# Reshaping a minibinder against LolD, swap by swap

A phenylalanine projects from a loop of LolD, the lipoprotein-releasing system ATP-binding protein of Enterobacterales. The starting design, a 91-residue minibinder, laid its fifth helix against that ring.

Target sequence: MNNNIILQCINLTKSFYRKKEEIRTLNKISLKIRKGDITFITGKSGSGKSTLLHLLGGLDKPTSGSILFDGVSLHSMSSNEIAKLRNLKLGFIFQFHHLLLDFNVLENIAIPSLISKKSIQESKEKSYEILKKVHLEKKINKYPSELSGGERQRVAIARALVNQPSLVIADEPTSHLDKNNAKIIFDLIFELNSNLNTSFLIVSHDLRFIKKAPILLEMKNGQLFNNKN

Starting binder: DKLFKEFVKIFKKLGGISSERAKKLLKILEVGNPDGSDSPLERIFKLLKKMENSGKEKAKEYKEQIKEELKSYDIEIRYYLEQFLDMMNEE

Backbone model:
């Protein structure tokens, strides 16, 4: 078993059936994410990028192929085991940063820690520490409606990181942000990767940052291609 | 018991706390019940109460019904609440 690999999929295939027809959204994708990697996946809308992220995050089941996290197959896991994996080892940043409106910033960030049954006090302490790392400590008692889109996205990043996951999966994390806020979010992701050694797998159409991608893959017609070099 | 109290606190904050914005969002999520039938959120609260008052096998059945109701919500809400439900009984 290779201790450097956090996430691996082997010949990952996903099909949907519509009116007797098979629509193969993913076609035999193989991918390895190593500790400390920042991996970008680009490609046209509808090419299968979000489908891939949902499979890799354990939110959906593949038609065939396998997904291994730290060498353990997701297919061999119960729903409880997958939930523990997602809670403790994975962070997820969704395209539409839907923070819980009745929770303030600190409480939103604390949710994954509370789910892992940490005390309220410990969860608040962890949330405050990660809030400092996303540079929003002055907004701790604000509610989501009092934040800009960029600030809400930083709260979502903090929430994804509060349990100190090995891997963060991000689905279009800047698509609804202006140029300046998108830059702030990507700079923050690189900073967090460097300081925490957290791996990131990012789906993005944002051409402004593809040139800076340490690892860049392109999805076409349900297949992945190395687009760097 | 602690897990039920935490789950109910989080879920009530989502659905039962009287923030004007939370009520507006919940109405958008509950669109289409003019016949007086329970909204998805009301059904979830009823299932949670049944789950608290039932044995282990019935609680498992109610948990699966709650998961089915959660499918009508945004994936982000579903993502965290399903984790909580699945981790609740493993102690």
């Amino acid at each position: 078993m290779n201790n450097n690999i956090i996430l691996q999929c082997i010949n990952l295939t996903k099909s949907f059936y519509r009116k007797k027809e098979e629509i193969r959204t993913l076609n035999k994708i193989s991918l390895k994410i190593r500790k400390g990697d920042i991996t970008f996946i680009t490609g046209k809308s509808g090419s299968g990028k979000s489908t891939l992220l949902h499979l890799l995050g354990g939110l959906d089941k593949p038609t065939s192929g396998s997904i291994l996290f730290d060498g353990v197959s997701l297919h061999s896991m119960s729903s409880n085991e997958i939930a523990k994996l997602r809670n403790l080892k994975l962070g997820f940043i969704f395209q539409f940063h839907h923070l819980l409106l009745d929770f303030n910033v600190l409480e939103n960030i604390a949710i994954p820690s509370l789910i892992s049954k940490k005390s309220i006090q410990e969860s608040k302490e962890k949330s405050y520490e990660i809030l400092k790392k996303v540079h929003l400590e002055k907004k701790i008692n604000k509610y989501p409606s009092e934040l800009s889109g960029g600030e809400r996205q930083r709260v979502a990043i903090a929430r994804a990181l509060v349990n100190q996951p090995s891997l963060v999966i991000a689905d279009e994390p800047t698509s609804h942000l202006d140029k300046n806020n998108a830059k702030i979010i990507f700079d923050l992701i690189f900073e967090l990767n460097s300081n925490l050694n957290t791996s990131f797998l990012i789906v993005s159409h944002d051409l402004r940052f593809i040139k800076k991608a340490p690892i860049l893959l392109e999805m076409k017609n349900g297949q992945l291609f190395n687009n760097k070099n | 018991d602690k897990l039920f109290k935490e789950f109910v606190k989080i879920f009530k904050k989502l659905g039962g706390i009287s923030s004007e914005r939370a009520k507006k969002l919940l109405k958008i999520l509950e669109v289409g019940n003019p016949d007086g039938s329970d909204s998805p959120l009301e059904r979830i609260f009823k299932l949670l109460k049944k789950m608290e008052n039932s044995g282990k096998e019935k609680a498992k059945e109610y948990k699966e019904q709650i998961k089915e109701e959660l499918k009508s919500y945004d994936i982000e809400i579903r993502y965290y609440l399903e984790q909580f439900l699945d981790m609740m009984n493993e102690e």

All structures and outcomes described here came from computer models, and none was checked by experiment. Each round was built on and compared with the template, the best design up to that point. Residues belong to the binder unless assigned to LolD, the target.

## Helix 2 and the approach to helix 5

Round 1 made the swap p.Arg21Leu in helix 2, where the arginine only grazed target Leu101. Predicted binding was improved, and the swap was kept. The binder shifted, with Leu21 settling on target Leu114, Gly15 and Ile17 reaching target Lys117, and Glu20 meeting target Ile120. Replacing a charge with a hydrocarbon probably let this flank rest on a nonpolar patch.

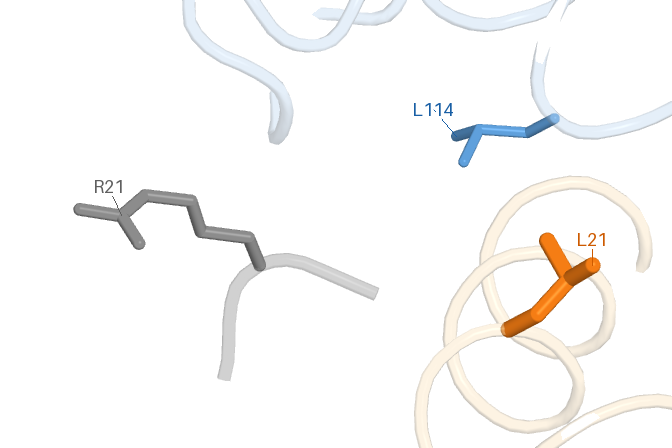
The swap p.Arg21Leu beside target Leu114, with the old binder overlaid on the new pose, the old side chain gray, the new one orange and the target blue. In every panel, a dashed line is a polar contact in that particular model; the text follows the consensus of the predictions, so the two can differ.

Round 2 tried p.Asp74Pro in the loop before helix 5, where the aspartate brushed target His98. It ranked better and became the template. Proline made only faint contact with target His97, while Glu76 lost its salt bridge to target Arg159. The contacts did not explain the gain, though proline may have steadied the entrance to the helix.

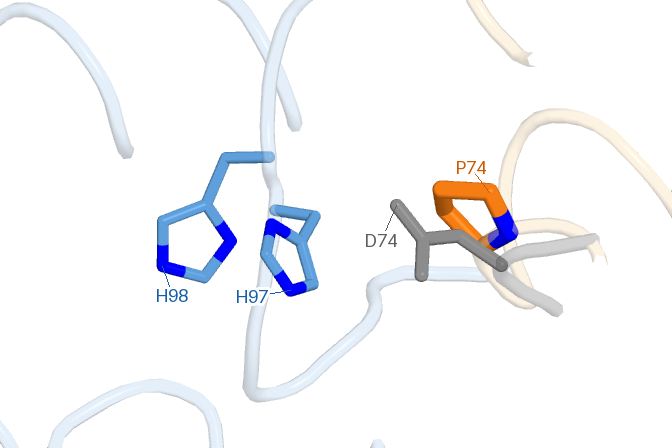
The swap p.Asp74Pro near target His97 and His98.

## The far end of helix 5

Round 3 introduced p.Asp86Glu. The aspartate lay against target Ser79 and shared a backbone hydrogen bond with target Asn80. Predicted binding was essentially unchanged, so the template stood. Glutamate kept both contacts and reached target Ala83, apparently to little effect.

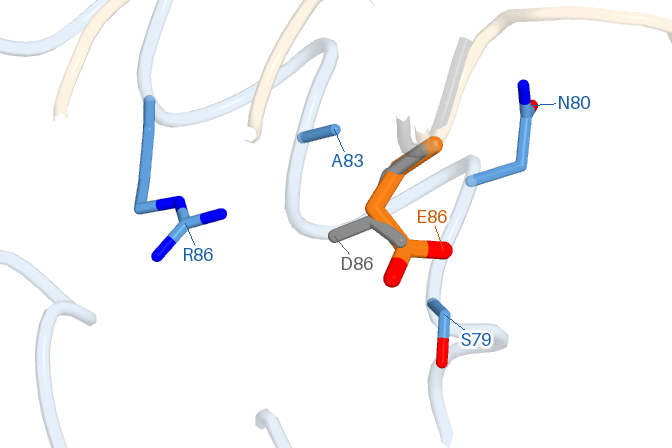
The swap p.Asp86Glu among target Ser79, Asn80, Ala83 and Arg86.

In round 4, p.Met87Phe replaced a methionine that touched target Ala83, Lys84 and Ile115 and made a backbone hydrogen bond with target Lys117. The swap was predicted to be severely damaging and was dropped. Phenylalanine retained those contacts, but Gly15 and Ile17 came away from target Lys117. The rigid ring may have disturbed its neighbours where flexible methionine could adapt.

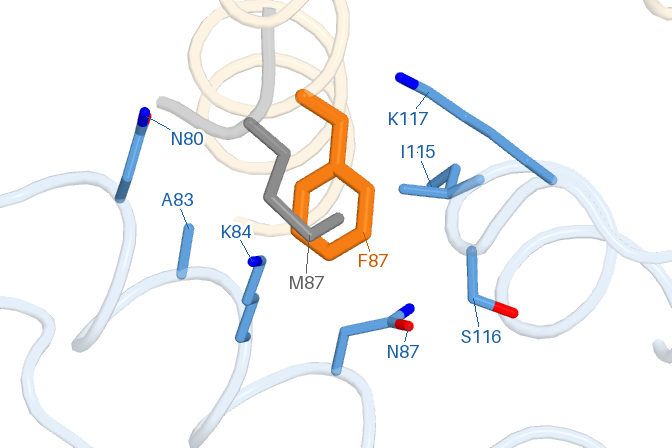
The swap p.Met87Phe with target Ala83, Lys84, Asn87, Ile115 and Lys117.

## The start of helix 5 and the flanking helices

Round 5 combined p.Lys24Thr + p.Glu76Ala. Lys24 in helix 2 formed a salt bridge with target Glu107, and Glu76 in helix 5 rested on target Phe94 and His97. The modelled interface improved, and both swaps were carried forward. Thr24 skimmed target Phe103, Leu114 and Ile120, while Ala76 fitted against target Phe94 and His98. A small, uncharged group may have suited those rings, but neither swap was tested alone.

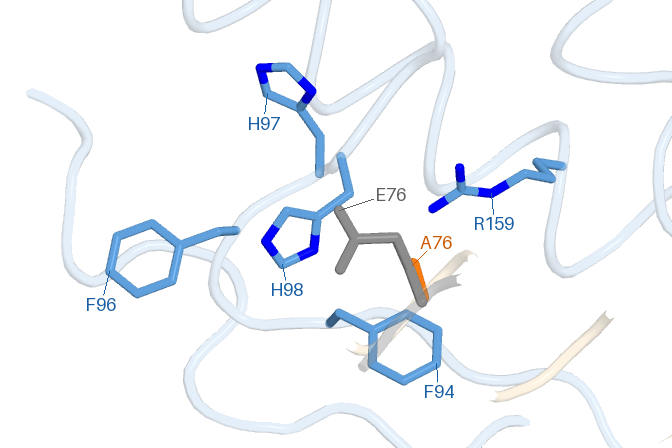
The swap p.Glu76Ala beside target Phe94, His97 and His98.

Round 6 applied p.Ala76Thr to the alanine now touching target Phe94 and His98. The design ranked far worse, and alanine stayed. Threonine added a hydrogen bond to that histidine, yet Arg78 lost its packing against target Leu59, as did Met87 against target Ile115. The branched side chain perhaps nudged the helix, costing more than a hydrogen bond could repay.

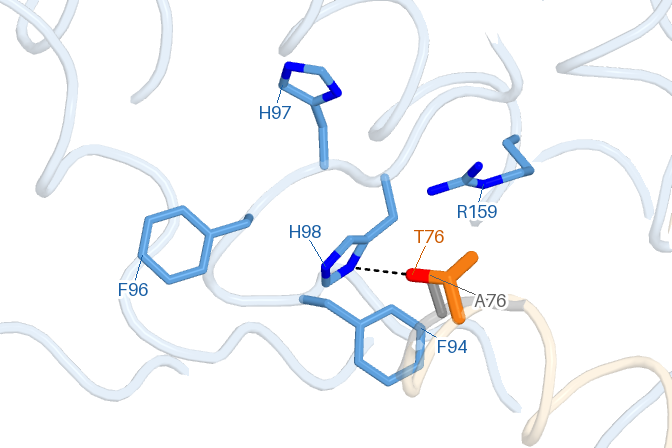
The swap p.Ala76Thr near target Phe94 and His98.

Round 7 paired p.Gly15Ala + p.Phe84Leu. Gly15 in helix 1 made a backbone hydrogen bond with target Lys117, and Phe84 in helix 5 leaned on target Ile115 and Lys117. Predicted binding was greatly reduced, and neither swap was kept. Leu84 still met target Ile115, but the hydrogen bond vanished, and Ile17 and Leu21 also let go of target Lys117. Crowding at position 15 or lost bulk at position 84 could have been responsible.

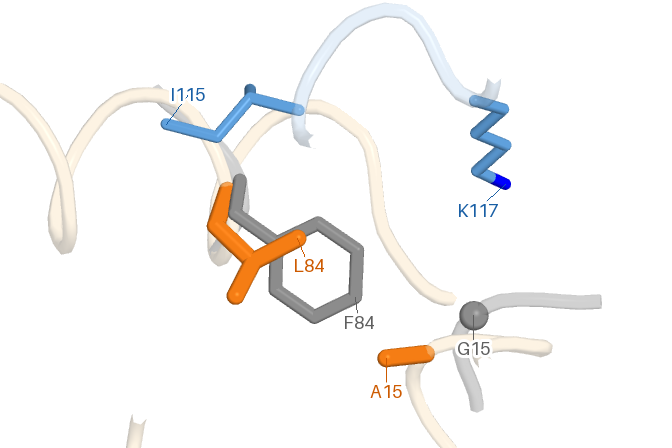
The swaps p.Gly15Ala + p.Phe84Leu around target Ile115 and Lys117.

## Along helix 5 and beyond

Round 8 made p.Tyr80Glu, at a tyrosine that lay against target Ile111, Pro112, Ile115 and Arg159. The modelled interface deteriorated, so tyrosine remained. Glutamate reached only the first two of these, and Arg78 parted from target Leu59. This largely nonpolar surface seemed to prefer a broad ring to a carboxylate, despite the nearby arginine.

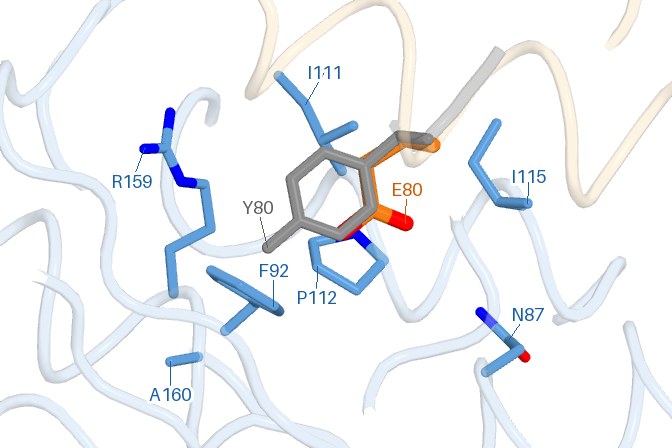
The swap p.Tyr80Glu among target Ile111, Pro112, Ile115 and Arg159.

Round 9 brought p.Glu64Phe + p.Tyr79Lys. Glu64 in helix 4 hardly reached target Lys61, while Tyr79 sat among target Gly57, Leu59, Phe92 and Phe94. The pair ranked far worse and was discarded. The binder could no longer be placed reliably, leaving no new contacts to interpret. A charge in a hydrophobic pocket was a plausible cause, although this round could not separate the swaps.

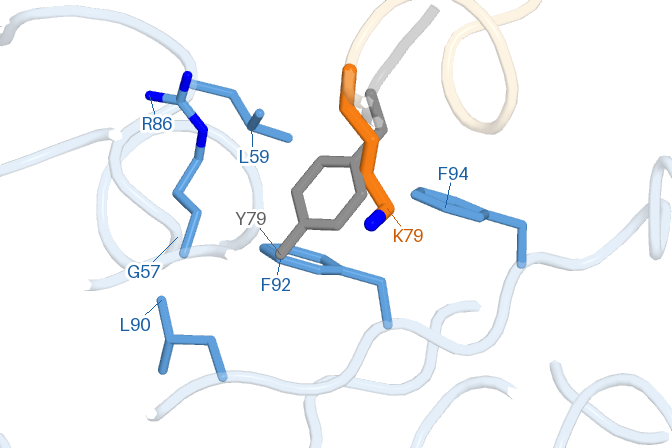
The swap p.Tyr79Lys with target Gly57, Leu59, Phe92 and Phe94.

Round 10 tested p.Glu64Tyr + p.Met87Val. Glu64 grazed target Lys61; Met87 touched target Ala83, Lys84, Asn87 and Ile115, with backbone hydrogen bonds to target Asn80 and Lys117. Predicted binding fell sharply, and the template was retained. Tyr64 found no lasting partner, and Val87 touched only target Asn80 and Lys84, without either hydrogen bond. Valine was possibly too short, though Tyr64 may have contributed.

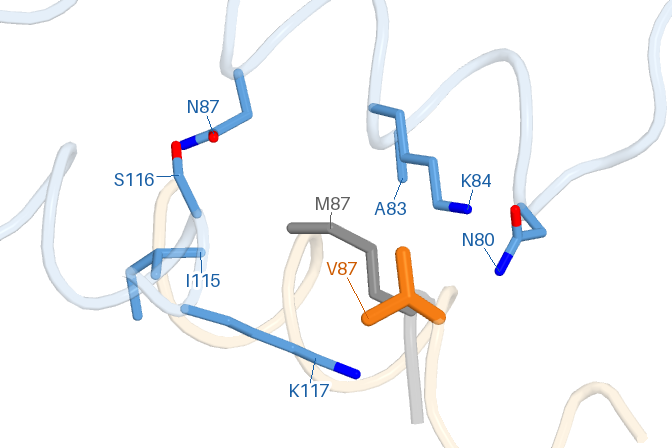
The swap p.Met87Val beside target Asn80, Lys84, Ile115 and Lys117.

Round 11 made p.Tyr79Lys alone, again replacing the ring that faced target Gly57, Leu59, Phe92 and Phe94. This was predicted to be highly damaging and was rejected. Once more, no dependable binding arrangement emerged. Lysine was thus sufficient for a loss like that of round 9, probably because it removed aromatic packing and brought a charge that was costly to bury.

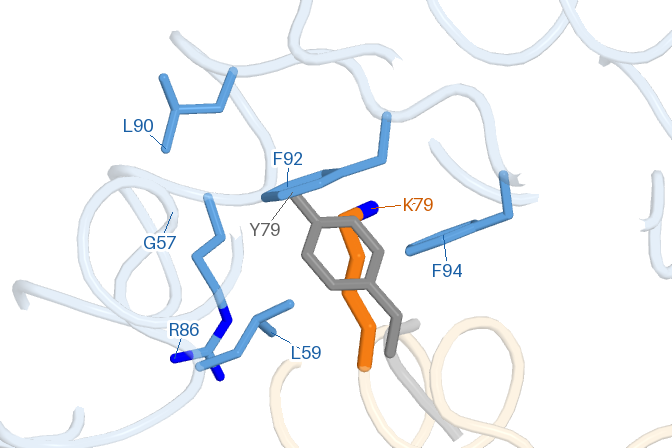
The single swap p.Tyr79Lys among target Gly57, Leu59, Phe92 and Phe94.

In round 12, p.Asp86Leu changed the aspartate lying on target Ser79. The design ranked worse and was set aside. Leucine added contact with target Ala83, but Tyr79 slipped from target Gly57, and Met87 lost its backbone hydrogen bond with target Asn80. Since glutamate had been tolerated on an earlier template, this edge may have preferred a polar or acidic group.

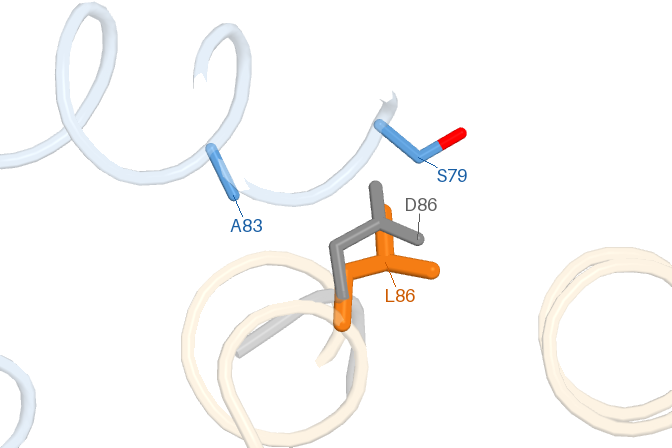
The swap p.Asp86Leu next to target Ser79 and Ala83.

Round 13 reversed a charge with p.Glu90Lys, in the tail after helix 5, where glutamate had no stable contact with LolD. The swap was predicted to be tolerated, with no clear gain, and was not adopted. Lysine found no partner either, which likely explained the indifference.

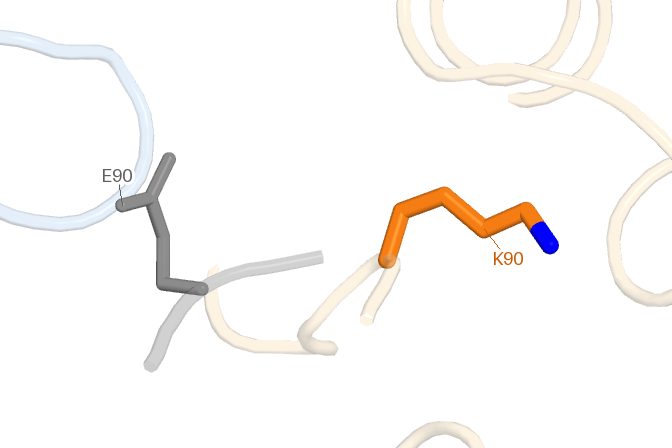
The swap p.Glu90Lys, with the old binder overlaid on the new pose and no target residue close enough to draw.

Round 14 placed p.Tyr79Leu where tyrosine contacted target Gly57, Leu59, Phe92 and Phe94. Predicted binding was reduced, and the template kept Tyr79. Leucine held only target Leu59 and Phe92, while Arg78 lost its grip on target Leu59. The penalty was milder than with lysine, suggesting that hydrophobicity met part of the pocket's needs and the ring's size and shape supplied more.

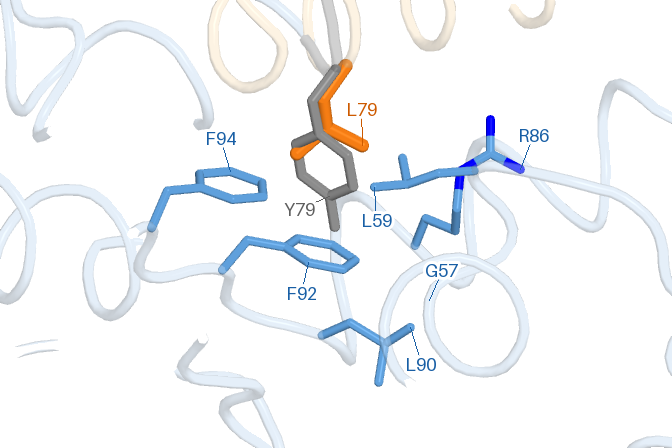
The swap p.Tyr79Leu amid target Gly57, Leu59, Phe92 and Phe94.

## Helices 1 and 2 and their neighbours

Round 15 joined p.Gly15Val + p.Ala76Ser. Gly15 made its backbone hydrogen bond with target Lys117, and Ala76 touched target Phe94 and His98. The modelled interface deteriorated badly, and both swaps were dropped. Val15 had no steady partner, Ile17 and Leu21 left target Lys117, and Ser76 hydrogen-bonded to target His98. These changes echoed rounds 6 and 7, suggesting little spare room at either position, though the blame could not be divided.

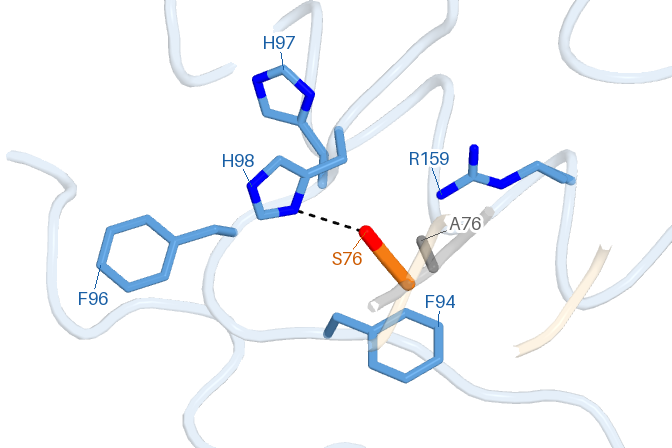
The swap p.Ala76Ser beside target Phe94 and His98.

Round 16 altered helix 2 with p.Glu20Asn + p.Ile28Glu. Glu20 rested on target Ile120, and Ile28 on target Leu100, Phe103 and Ile111. The result ranked far worse, leaving the template in place. Neither new residue held on to LolD, and the binder shifted, separating Leu21 from target Leu114 and Gly15 and Ile17 from target Lys117. A carboxylate facing a greasy patch was the likelier culprit, but it was not tested separately.

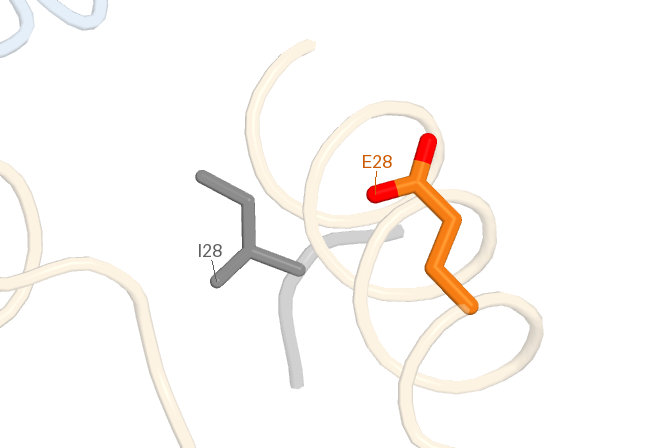
The swap p.Ile28Glu, with the old binder superimposed on the new pose and no target residue near enough to show.

Round 17 made p.Lys27Arg + p.Val31Ala in the same helix. Lys27 lay on target Phe103, and Val31 on target Leu100 and Asp102. The pair was predicted to be advantageous and entered the template. Arg27 stayed on the phenylalanine, while Ala31 kept only the leucine. Arginine's flat tip may have suited the ring, or alanine may have eased crowding beside the aspartate; neither could be credited alone.

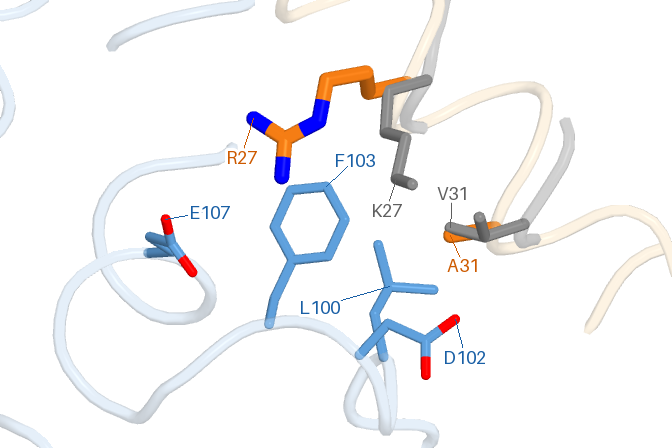
The swaps p.Lys27Arg + p.Val31Ala with target Leu100, Asp102, Phe103 and Glu107.

Round 18 introduced p.Ser18Asn in the loop between helices 1 and 2, where serine had no persistent contact with LolD. Predicted binding was much reduced, and serine was retained. Asparagine also stayed clear of the target, and helix 5 even gained contacts, so the interface offered no explanation. Serine may have helped to shape the loop or cap helix 2.

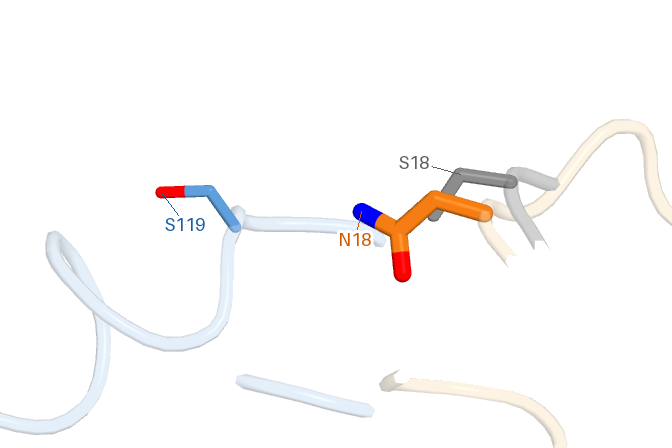
The swap p.Ser18Asn near target Ser119.

## The whole interface

The best design came from round 17 and carried p.Arg21Leu + p.Lys24Thr + p.Lys27Arg + p.Val31Ala + p.Asp74Pro + p.Glu76Ala. It ranked far better than the start, and its interface was predicted with confidence.

Final binder: DKLFKEFVKIFKKLGGISSELAKTLLRILEAGNPDGSDSPLERIFKLLKKMENSGKEKAKEYKEQIKEELKSYPIAIRYYLEQFLDMMNEE

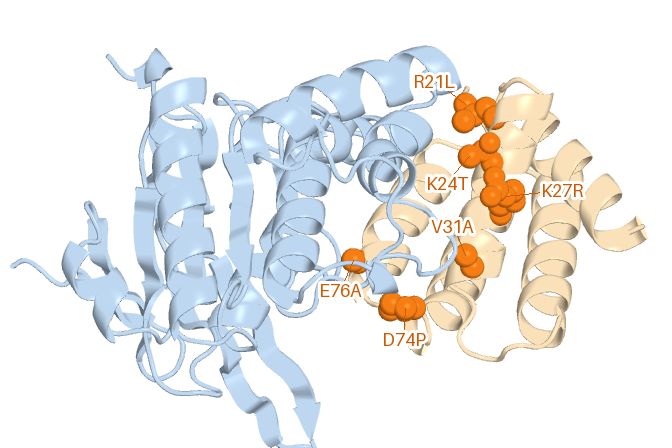
The final complex, with LolD pale blue, the binder pale orange and the side chains that differ from the start as orange spheres.

The predictions favored a helix 5 anchored by aromatic rings, with Tyr79 against target Leu59, Phe92 and Phe94, and Tyr80 against target Ile111, Pro112, Ile115 and Arg159. Around these anchors they preferred proline at position 74, a small alanine at 76, an acidic residue at 86 and a flexible methionine at 87.

On the flank, they favored hydrophobic side chains, with Leu21 on target Leu114 and, on the evidence of paired swaps only, Ile28 on target Leu100, Phe103 and Ile111. The same caution applied to Gly15 beside target Lys117, Phe84 on target Ile115, and the choices of Thr24, Arg27 and Ala31.

The changes to avoid, according to the models, were charges in the hydrophobic patches, smaller replacements for the tyrosines, extra bulk at position 76 and probably 15, and asparagine in place of Ser18. Overall, the predictions favored side chains that let helix 5 and the flank sit against LolD together, even over those that offered an extra hydrogen bond.